# A nanobody interface with argininosuccinate lyase

The target is argininosuccinate lyase from Rhizobiales bacterium UBA3134, possibly a single domain of it.

Target sequence: MLAAQINAQAQNRQDFVLINKTGYEISEVYISTIKTNDWEENVIGDESLEDDEARTIRFANAGKACIWDLKVVYEDDDSTAVWNGIDLCKTSRVTLFYNRNSGRTSATFD

Starting nanobody, numbered sequentially along the chain: QVQLQESGGGLVQAGGSLRLSCAASGSLIRNNVVGWYRQAPGKQREFVAISVDGINLAAGSVKGRFTISRDNAKNTVYLQMNSLEPEDTAVYYCNVDTVFGRYWGQGTQVTVSA

Backbone model:
């Protein structure tokens, strides 16, 4: 019986659901390992992530790396926000927040 | 093989209600991000509502009027649309977003007359 092995091969450990609760539209999402420090490609493509929308982020060649950085670009002004040191081997859901009163971004990892 | 089929669209007067259904093949709804999107003529497809991990969210333009729900036993996703406005006229698409890819139905037309 190979059920457990097959299930592990069907999903990358680092895949996660990204939920946008910042109040702003996100036009681009980038991920990078801490080792490469190279934001290679926009993982949400041409479809922006609207406020209160969620998207599954899929990895093609994640290897064994668990620690990743996340960068987003906001649609309205092209400003960016970065979250460093996310353990994607232990995280399946990332929720992004923005506090308009303080001007600070934050996130939860589940 | 993945299949999604929307139903429940039609012609409705402004202020009315419709309930859309999306039947999915297999157990596709469970454990995945499911949602509704819509596209009006000449416009890009836009987000309407999403359901993931017990969390249901709706786009600002329809918040309070549209509600997503799911029935995992029937492998079906619903969109309850209340207080419909002519601006809600569009083809509505069911979406399932999995680690293997995003899957879309063929769409169902909703037309809201004044």
């Amino acid at each position: 019986m190979l059920a457990a092995q097959i299930n592990a091969q069907a999903q990358n450990r680092q895949d996660f659901v990204l939920i946008n609760k910042t109040g702003y539209e996100i036009s681009e999402v980038y991920i990078s390992t801490i080792k490469t420090n190279d934001w290679e490609e926009n993982v949400i493509g041409d479809e922006s992530l609207e406020d209160d929308e969620a998207r599954t982020i899929r990895f093609a060649n994640a290897g064994k790396a668990c620690i990743w950085d996340l960068k987003v670009v906001y649609e309205d002004d092209d400003s960016t926000a970065v979250w460093n040191g996310i353990d994607l081997c232990k995280t399946s859901r990332v929720t992004l927040f923005y506090n308009r009163n303080s001007g600070r971004t934050s996130a939860t990892f589940d | 093989q993945v299949q999604l089929q929307e139903s429940g669209g039609g012609l409705v007067q402004a202020g009315g209600s419709l309930r859309l259904s999306c039947a999915a093949s297999g157990s596709l709804i469970r454990n995945n991000v499911v949602g509704w999107y819509r596209q009006a003529p000449g416009k890009q497809r836009e987000f309407v509502a999403i359901s993931v991990d017990g969390i249901n969210l709706a786009a600002g333009s329809v918040k309070g009027r549209f509600t997503i729900s799911r029935d995992n036993a029937k492998n079906t996703v619903y969109l309850q649309m209340n207080s419909l406005e002519p601006e809600d006229t569009a083809v509505y698409y069911c979406n399932v977003d999995t680690v293997f890819g995003r899957y879309w139905g063929q769409g169902t037309q909703v037309t809201v007359s004044a």

All structures and binding effects described here are computed predictions, not experimental measurements.

## CDR2 and CDR1 against the target's strands

The first round makes the replacement L57Q in the binder's CDR2, where Leu57 rests against the target's Asp52. Once it is made, the predicted interaction is severely undermined, and the starting design remains the incumbent. The variant cannot be placed reliably on the target, perhaps because a polar amide is a poor substitute for leucine's nonpolar surface.

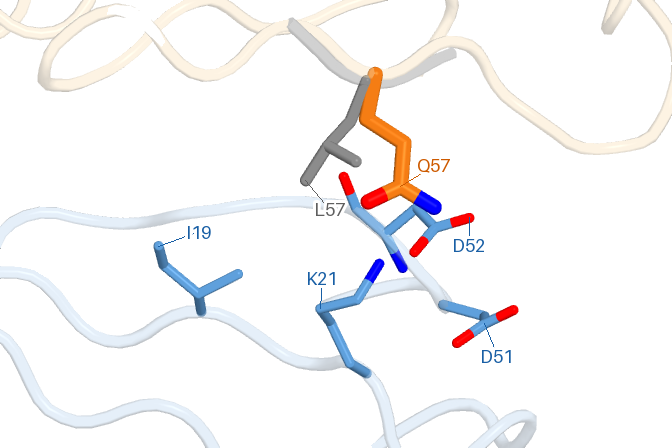
L57Q, overlaid on the earlier pose near target Lys21 and Asp52, with the old side chain gray, the new one orange and target residues blue. In every panel, a dashed line is a polar contact in that particular model; the text follows the consensus of the predictions, so the two can differ.

Round two tries V33I in CDR1, where Val33 touches the target's Val17. Introducing it is predicted to raise binding, and the variant becomes the incumbent. Ile33 keeps Val17 and also reaches the target's Ala54 and Arg55, while binder Val52 gains contact with Ala54. The extra methylene probably fills space against the strands, outweighing a lost backbone hydrogen bond from binder Asp97 to target Thr56.

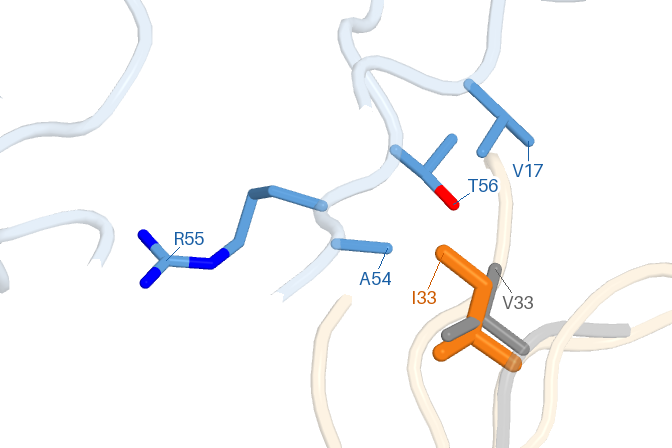
V33I beside target Val17, Ala54, Arg55 and Thr56.

With L57F, the leucine against the target's Asp52 becomes aromatic. Predicted binding goes down, so Leu57 stays. The ring adds contacts with the target's Ile19 and Lys21, but binder Val52 loses Ala54. The added bulk may shift CDR2, and touching more residues need not mean fitting better.

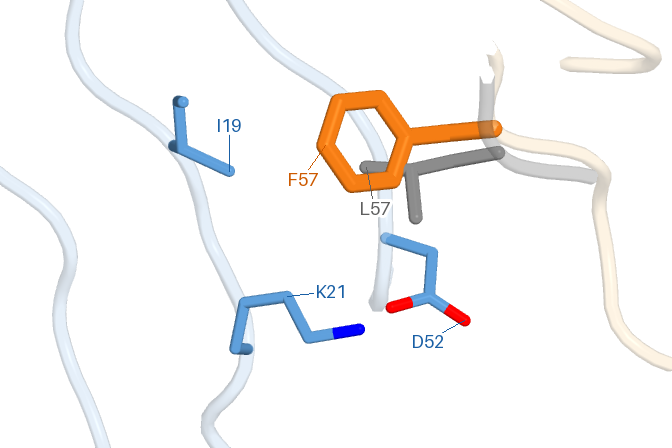
L57F beside target Ile19, Lys21 and Asp52.

Round four combines I33V, at the contact with target Val17, Ala54 and Arg55, with L57R, beside target Asp52. The pair yields a binder expected to grip less firmly than the incumbent, and is dropped. Val33 reaches only Val17, and Arg57 still touches Asp52 but brings its positive charge near the target's Lys21. Restoring valine undoes the earlier gain, so any further cost from arginine is uncertain.

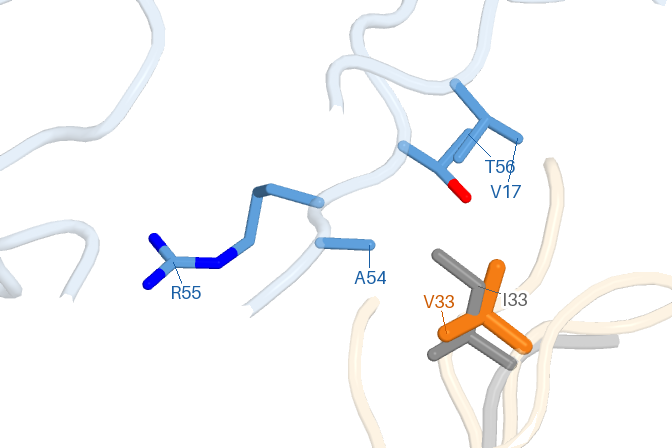
I33V beside target Val17, Ala54, Arg55 and Thr56.

## The CDR3 loop

Next come D97E and T98N. Binder Asp97 lies against the target's Thr56, hydrogen-bonds to its backbone and forms a salt bridge with Arg58, to which binder Thr98 makes a backbone hydrogen bond. The double mutant is predicted to bind far less avidly than the incumbent, and is discarded. No dependable pose emerges. Glutamate's extra length may spoil the polar geometry, though the asparagine could equally be responsible.

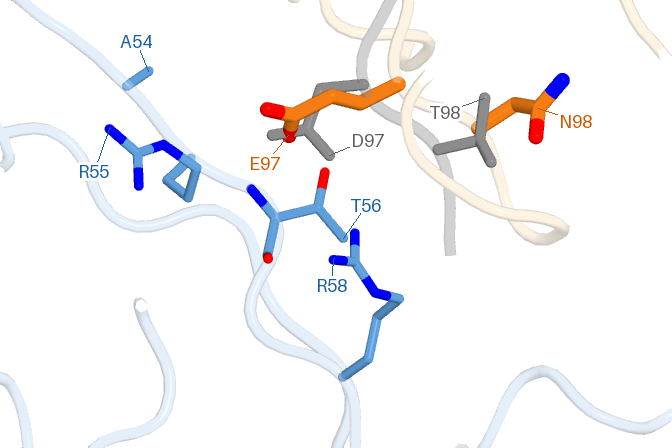
D97E and T98N, overlaid on the earlier pose near target Thr56 and Arg58.

Round six pairs V99Y with R102P. Binder Val99 touches the target's Gln11 and Asp15, while Arg102 forms a salt bridge with target Glu47 and lies against Arg55 despite their like charges. Modelled engagement wanes sharply, and neither replacement is kept. The complex is too uncertain to read. Proline cannot make the salt bridge and restricts the backbone, while tyrosine adds bulk, so either could be at fault.

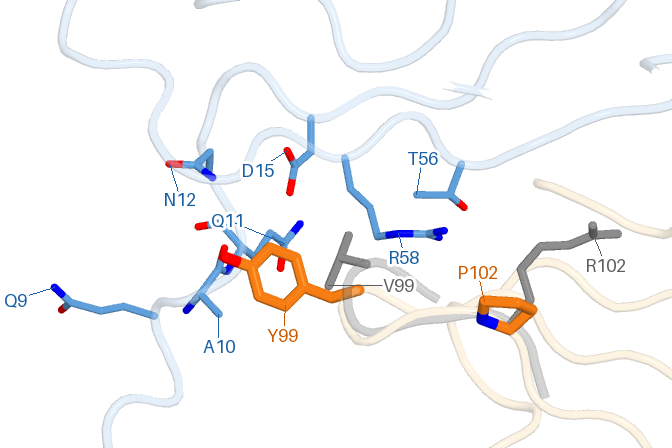
V99Y and R102P, overlaid on the earlier pose near target Gln11, Asp15 and Arg58.

F100Y adds a hydroxyl to a binder ring that rests on the target's Ala10. With this replacement, the predicted interaction is essentially preserved, and the incumbent stands. Tyr100 only grazes the target's Ala8 and Arg58, and binder Val99 loses Gln11, suggesting that these loop contacts contribute little.

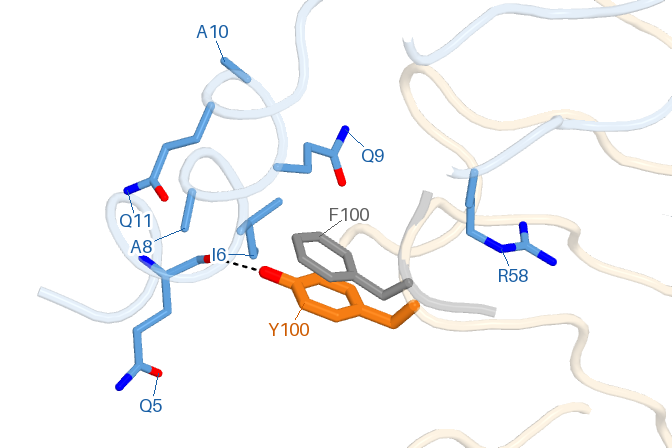
F100Y near target Ala8, Ala10, Gln11 and Arg58.

## CDR2 and its CDR1 neighbours

Round eight introduces I50T and G54D. Binder Ile50 touches the target's Ala54, whereas Gly54 has no stable partner. Together they are predicted to raise binding, and both enter the incumbent. Thr50 only brushes target Asp52, Glu53 and Ala54, binder Asp54 makes no lasting contact, and binder Val52 trades Ala54 for Ile19. A smaller, polar residue at position 50 may suit its acidic surroundings, but the contacts do not clearly explain the gain, and neither replacement is tested alone.

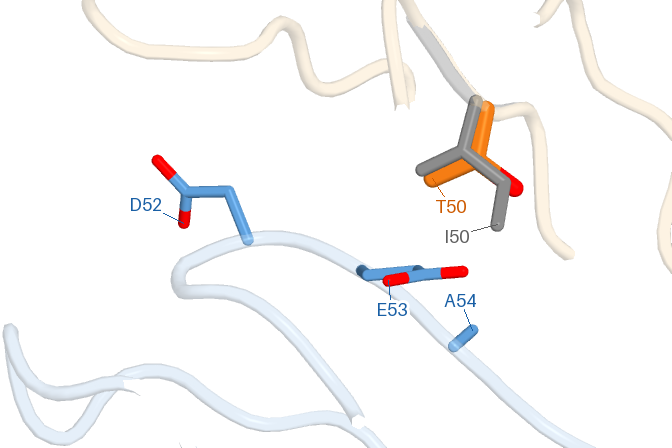
I50T beside target Asp52, Glu53 and Ala54.

D53Y replaces the binder aspartate that forms a salt bridge with the target's Arg93. Computed binding stays about where it was, and Asp53 is retained. Tyr53 lies against the target's Val17 and Arg93 and hydrogen-bonds to the backbone of Ser92, while binder Val52 regains Ala54. These contacts seem to compensate for the lost charge pair.

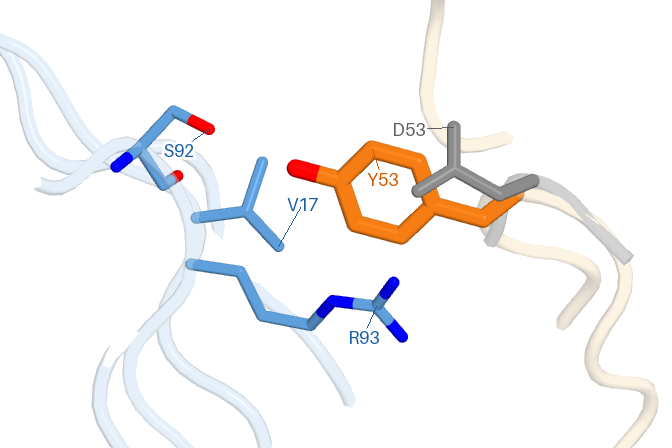
D53Y beside target Val17, Ser92 and Arg93.

N31G removes a CDR1 side chain that has no steady hold on the target. It yields a binder predicted to grip about as firmly as the incumbent, and is not adopted. Gly31 also lacks a partner, and a contact gained between binder Val99 and target Asp15 makes no evident difference.

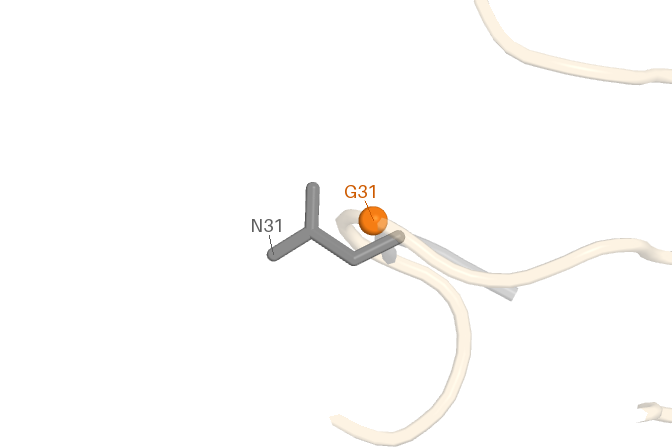
N31G, with no target residue close enough to be drawn.

Round eleven combines I33M and T98D. Binder Ile33 now spans the target's Val17, Ala54, Arg55 and Thr56, and Thr98 makes its backbone hydrogen bond to Arg58. The mutant should, by prediction, bind much less avidly, so the incumbent holds. Asp98 keeps the hydrogen bond, but Met33 loses Val17. Binder Val52 moves from Ile19 to Val17, and Asp97 no longer lies against Thr56. Flexible methionine may fit less snugly than branched isoleucine, although a new negative charge beside Asp97 could also disturb CDR3.

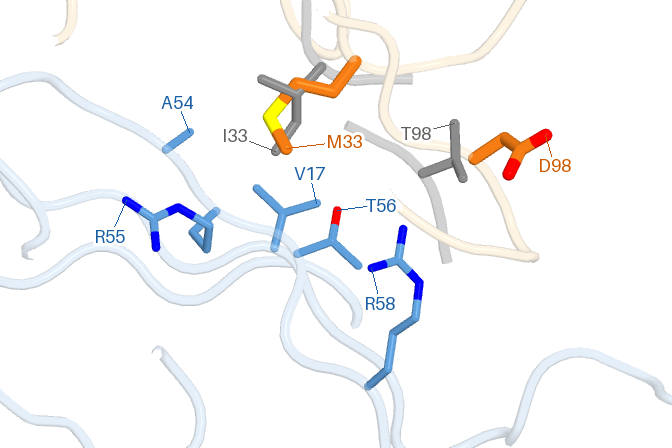
I33M and T98D near target Val17, Ala54, Thr56 and Arg58.

V52P alters the binder valine that touches the target's Ile19. Predicted engagement falls steeply, and Val52 stays. No credible binding arrangement is found. Proline lacks a backbone amide hydrogen and may distort CDR2 as well as disrupting the hydrophobic contact.

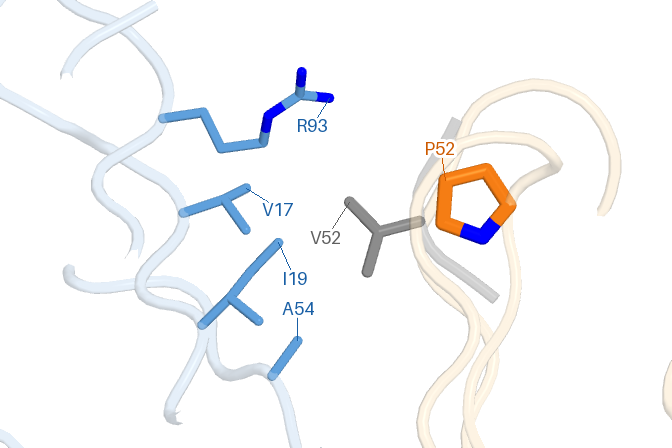
V52P, overlaid on the earlier pose near target Val17, Ile19 and Ala54.

## Salt bridges and the rim of the interface

D53N and D97N neutralize the binder aspartates that pair with the target's Arg93 and Arg58, respectively. Once both are made, the modelled interaction is greatly weakened, and the variant is set aside. Its position on the target is unresolved. Since tyrosine is tolerated at position 53, the charge of Asp97 is the likelier requirement, though this round does not isolate it.

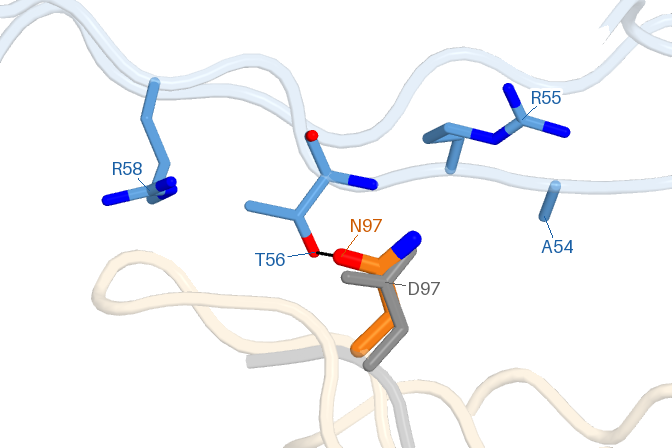
D97N near target Arg55, Thr56 and Arg58.

I29L swaps isomers at a CDR1 position with no stable target contact. Introducing it is expected to leave binding intact, and the incumbent is unchanged. Leu29 likewise makes no lasting contact, which probably explains the indifference.

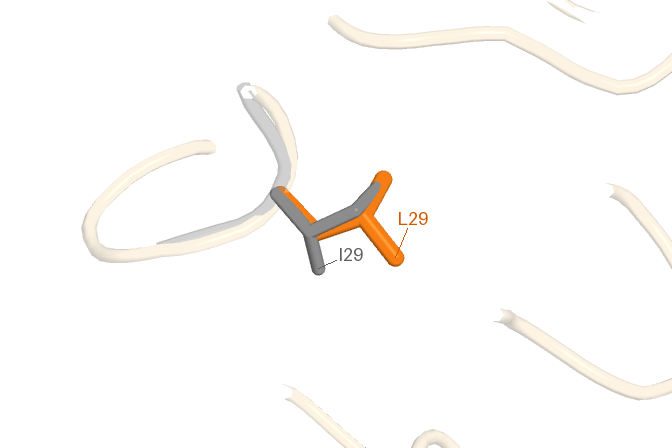
I29L, with no target residue within drawing range.

Round fifteen joins T50M to R102D. Binder Thr50 skims the target's Asp52, Glu53 and Ala54, and Arg102 pairs with Glu47 while lying against Arg55. Predicted binding drops heavily, and both replacements are rejected. The variant has no trustworthy pose. Asp102 would face Glu47 with a like charge, and methionine may crowd position 50, but their effects cannot be separated.

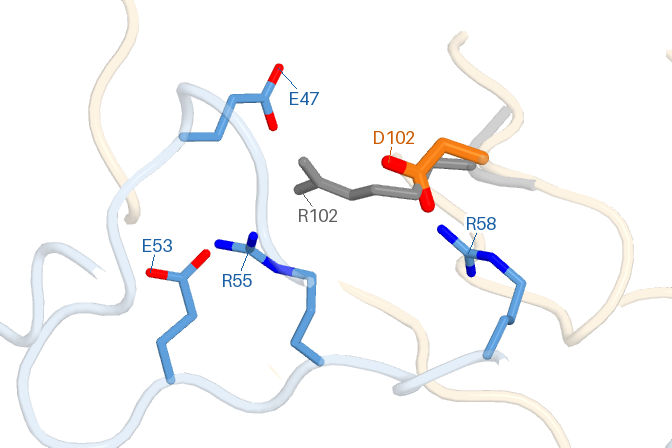
R102D, overlaid on the earlier pose near target Glu47 and Arg55.

L57T and G101N change the binder leucine against target Asp52 and a glycine that just reaches target Arg58. They yield a binder predicted to grip far less firmly than the incumbent, which stays. No well-defined complex results. A loss from polar threonine would agree with the glutamine result at position 57, but CDR3 may also need glycine's flexibility.

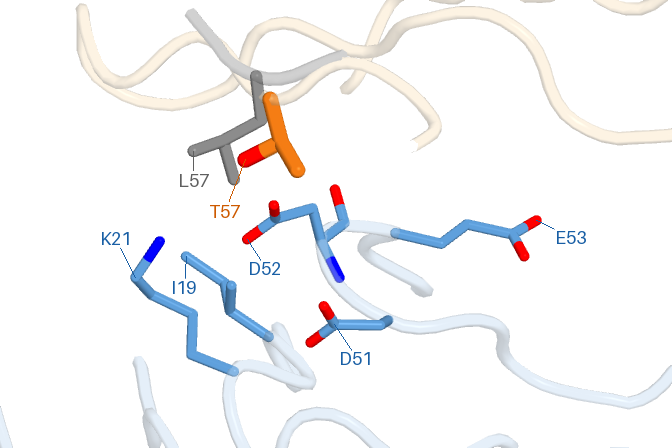
L57T, overlaid on the earlier pose near target Ile19, Lys21 and Asp52.

L28Y replaces a CDR1 leucine that has no regular target partner. The mutant is expected to bind much as the incumbent does, and is not carried forward. Tyr28 finds no steady contact either, and binder Phe100 settles against target Ala10 without apparent benefit.

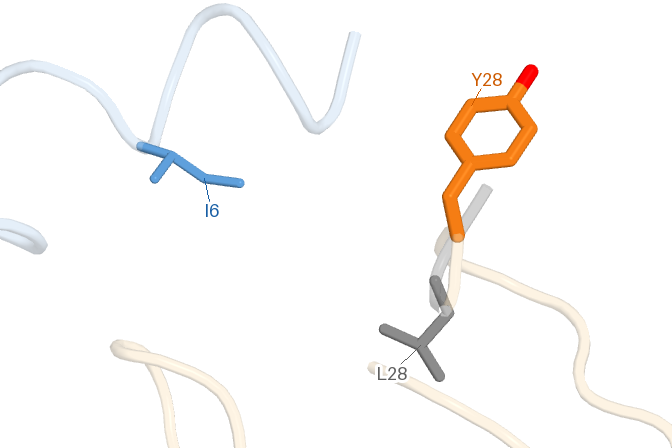
L28Y near target Ile6.

## The assembled interface

The best design is the one from round eight, carrying V33I, I50T and G54D. It is predicted to bind better than the start, with moderate confidence in the modelled interface.

Its sequence: QVQLQESGGGLVQAGGSLRLSCAASGSLIRNNIVGWYRQAPGKQREFVATSVDDINLAAGSVKGRFTISRDNAKNTVYLQMNSLEPEDTAVYYCNVDTVFGRYWGQGTQVTVSA

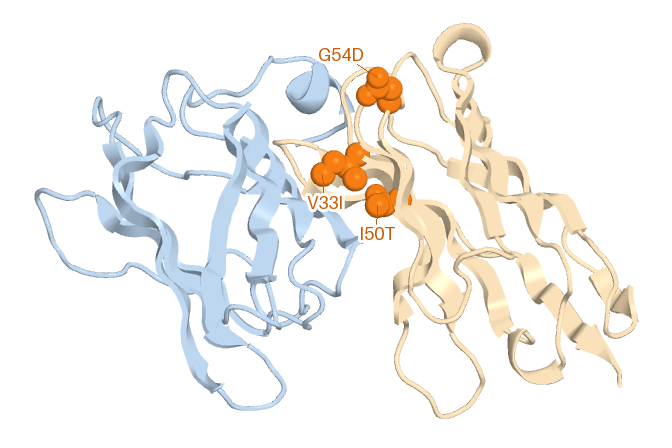
The whole final complex, with the target pale blue, the binder pale orange and side chains that differ from the start as orange spheres.

The predictions favor compact aliphatic side chains against the target's strands: Ile33 across Val17 and Ala54 to Thr56, Val52 on Ile19, and Leu57 beside Asp52. Thr50 and Asp54 are favored as a pair. In CDR3, they favor keeping Asp97 and Thr98 at the target's Thr56 and Arg58, and Arg102 opposite Glu47, although that evidence comes from combined replacements.

The binder's framework, left unvaried, also contributes in the model. Arg45 and Lys63 form salt bridges with target Glu47 and Asp52, Tyr37 hydrogen-bonds to Glu53, and Phe47 covers Glu50, Asp52 and Glu53.

Binder position 53 accepts either aspartate or tyrosine against target Arg93, and the replacements tried at 28, 29, 31 and 100 change little. The predictions argue against proline at 52, polar or bulky residues at 57, and combinations that lengthen or neutralize Asp97 or remove the positive charge at 102.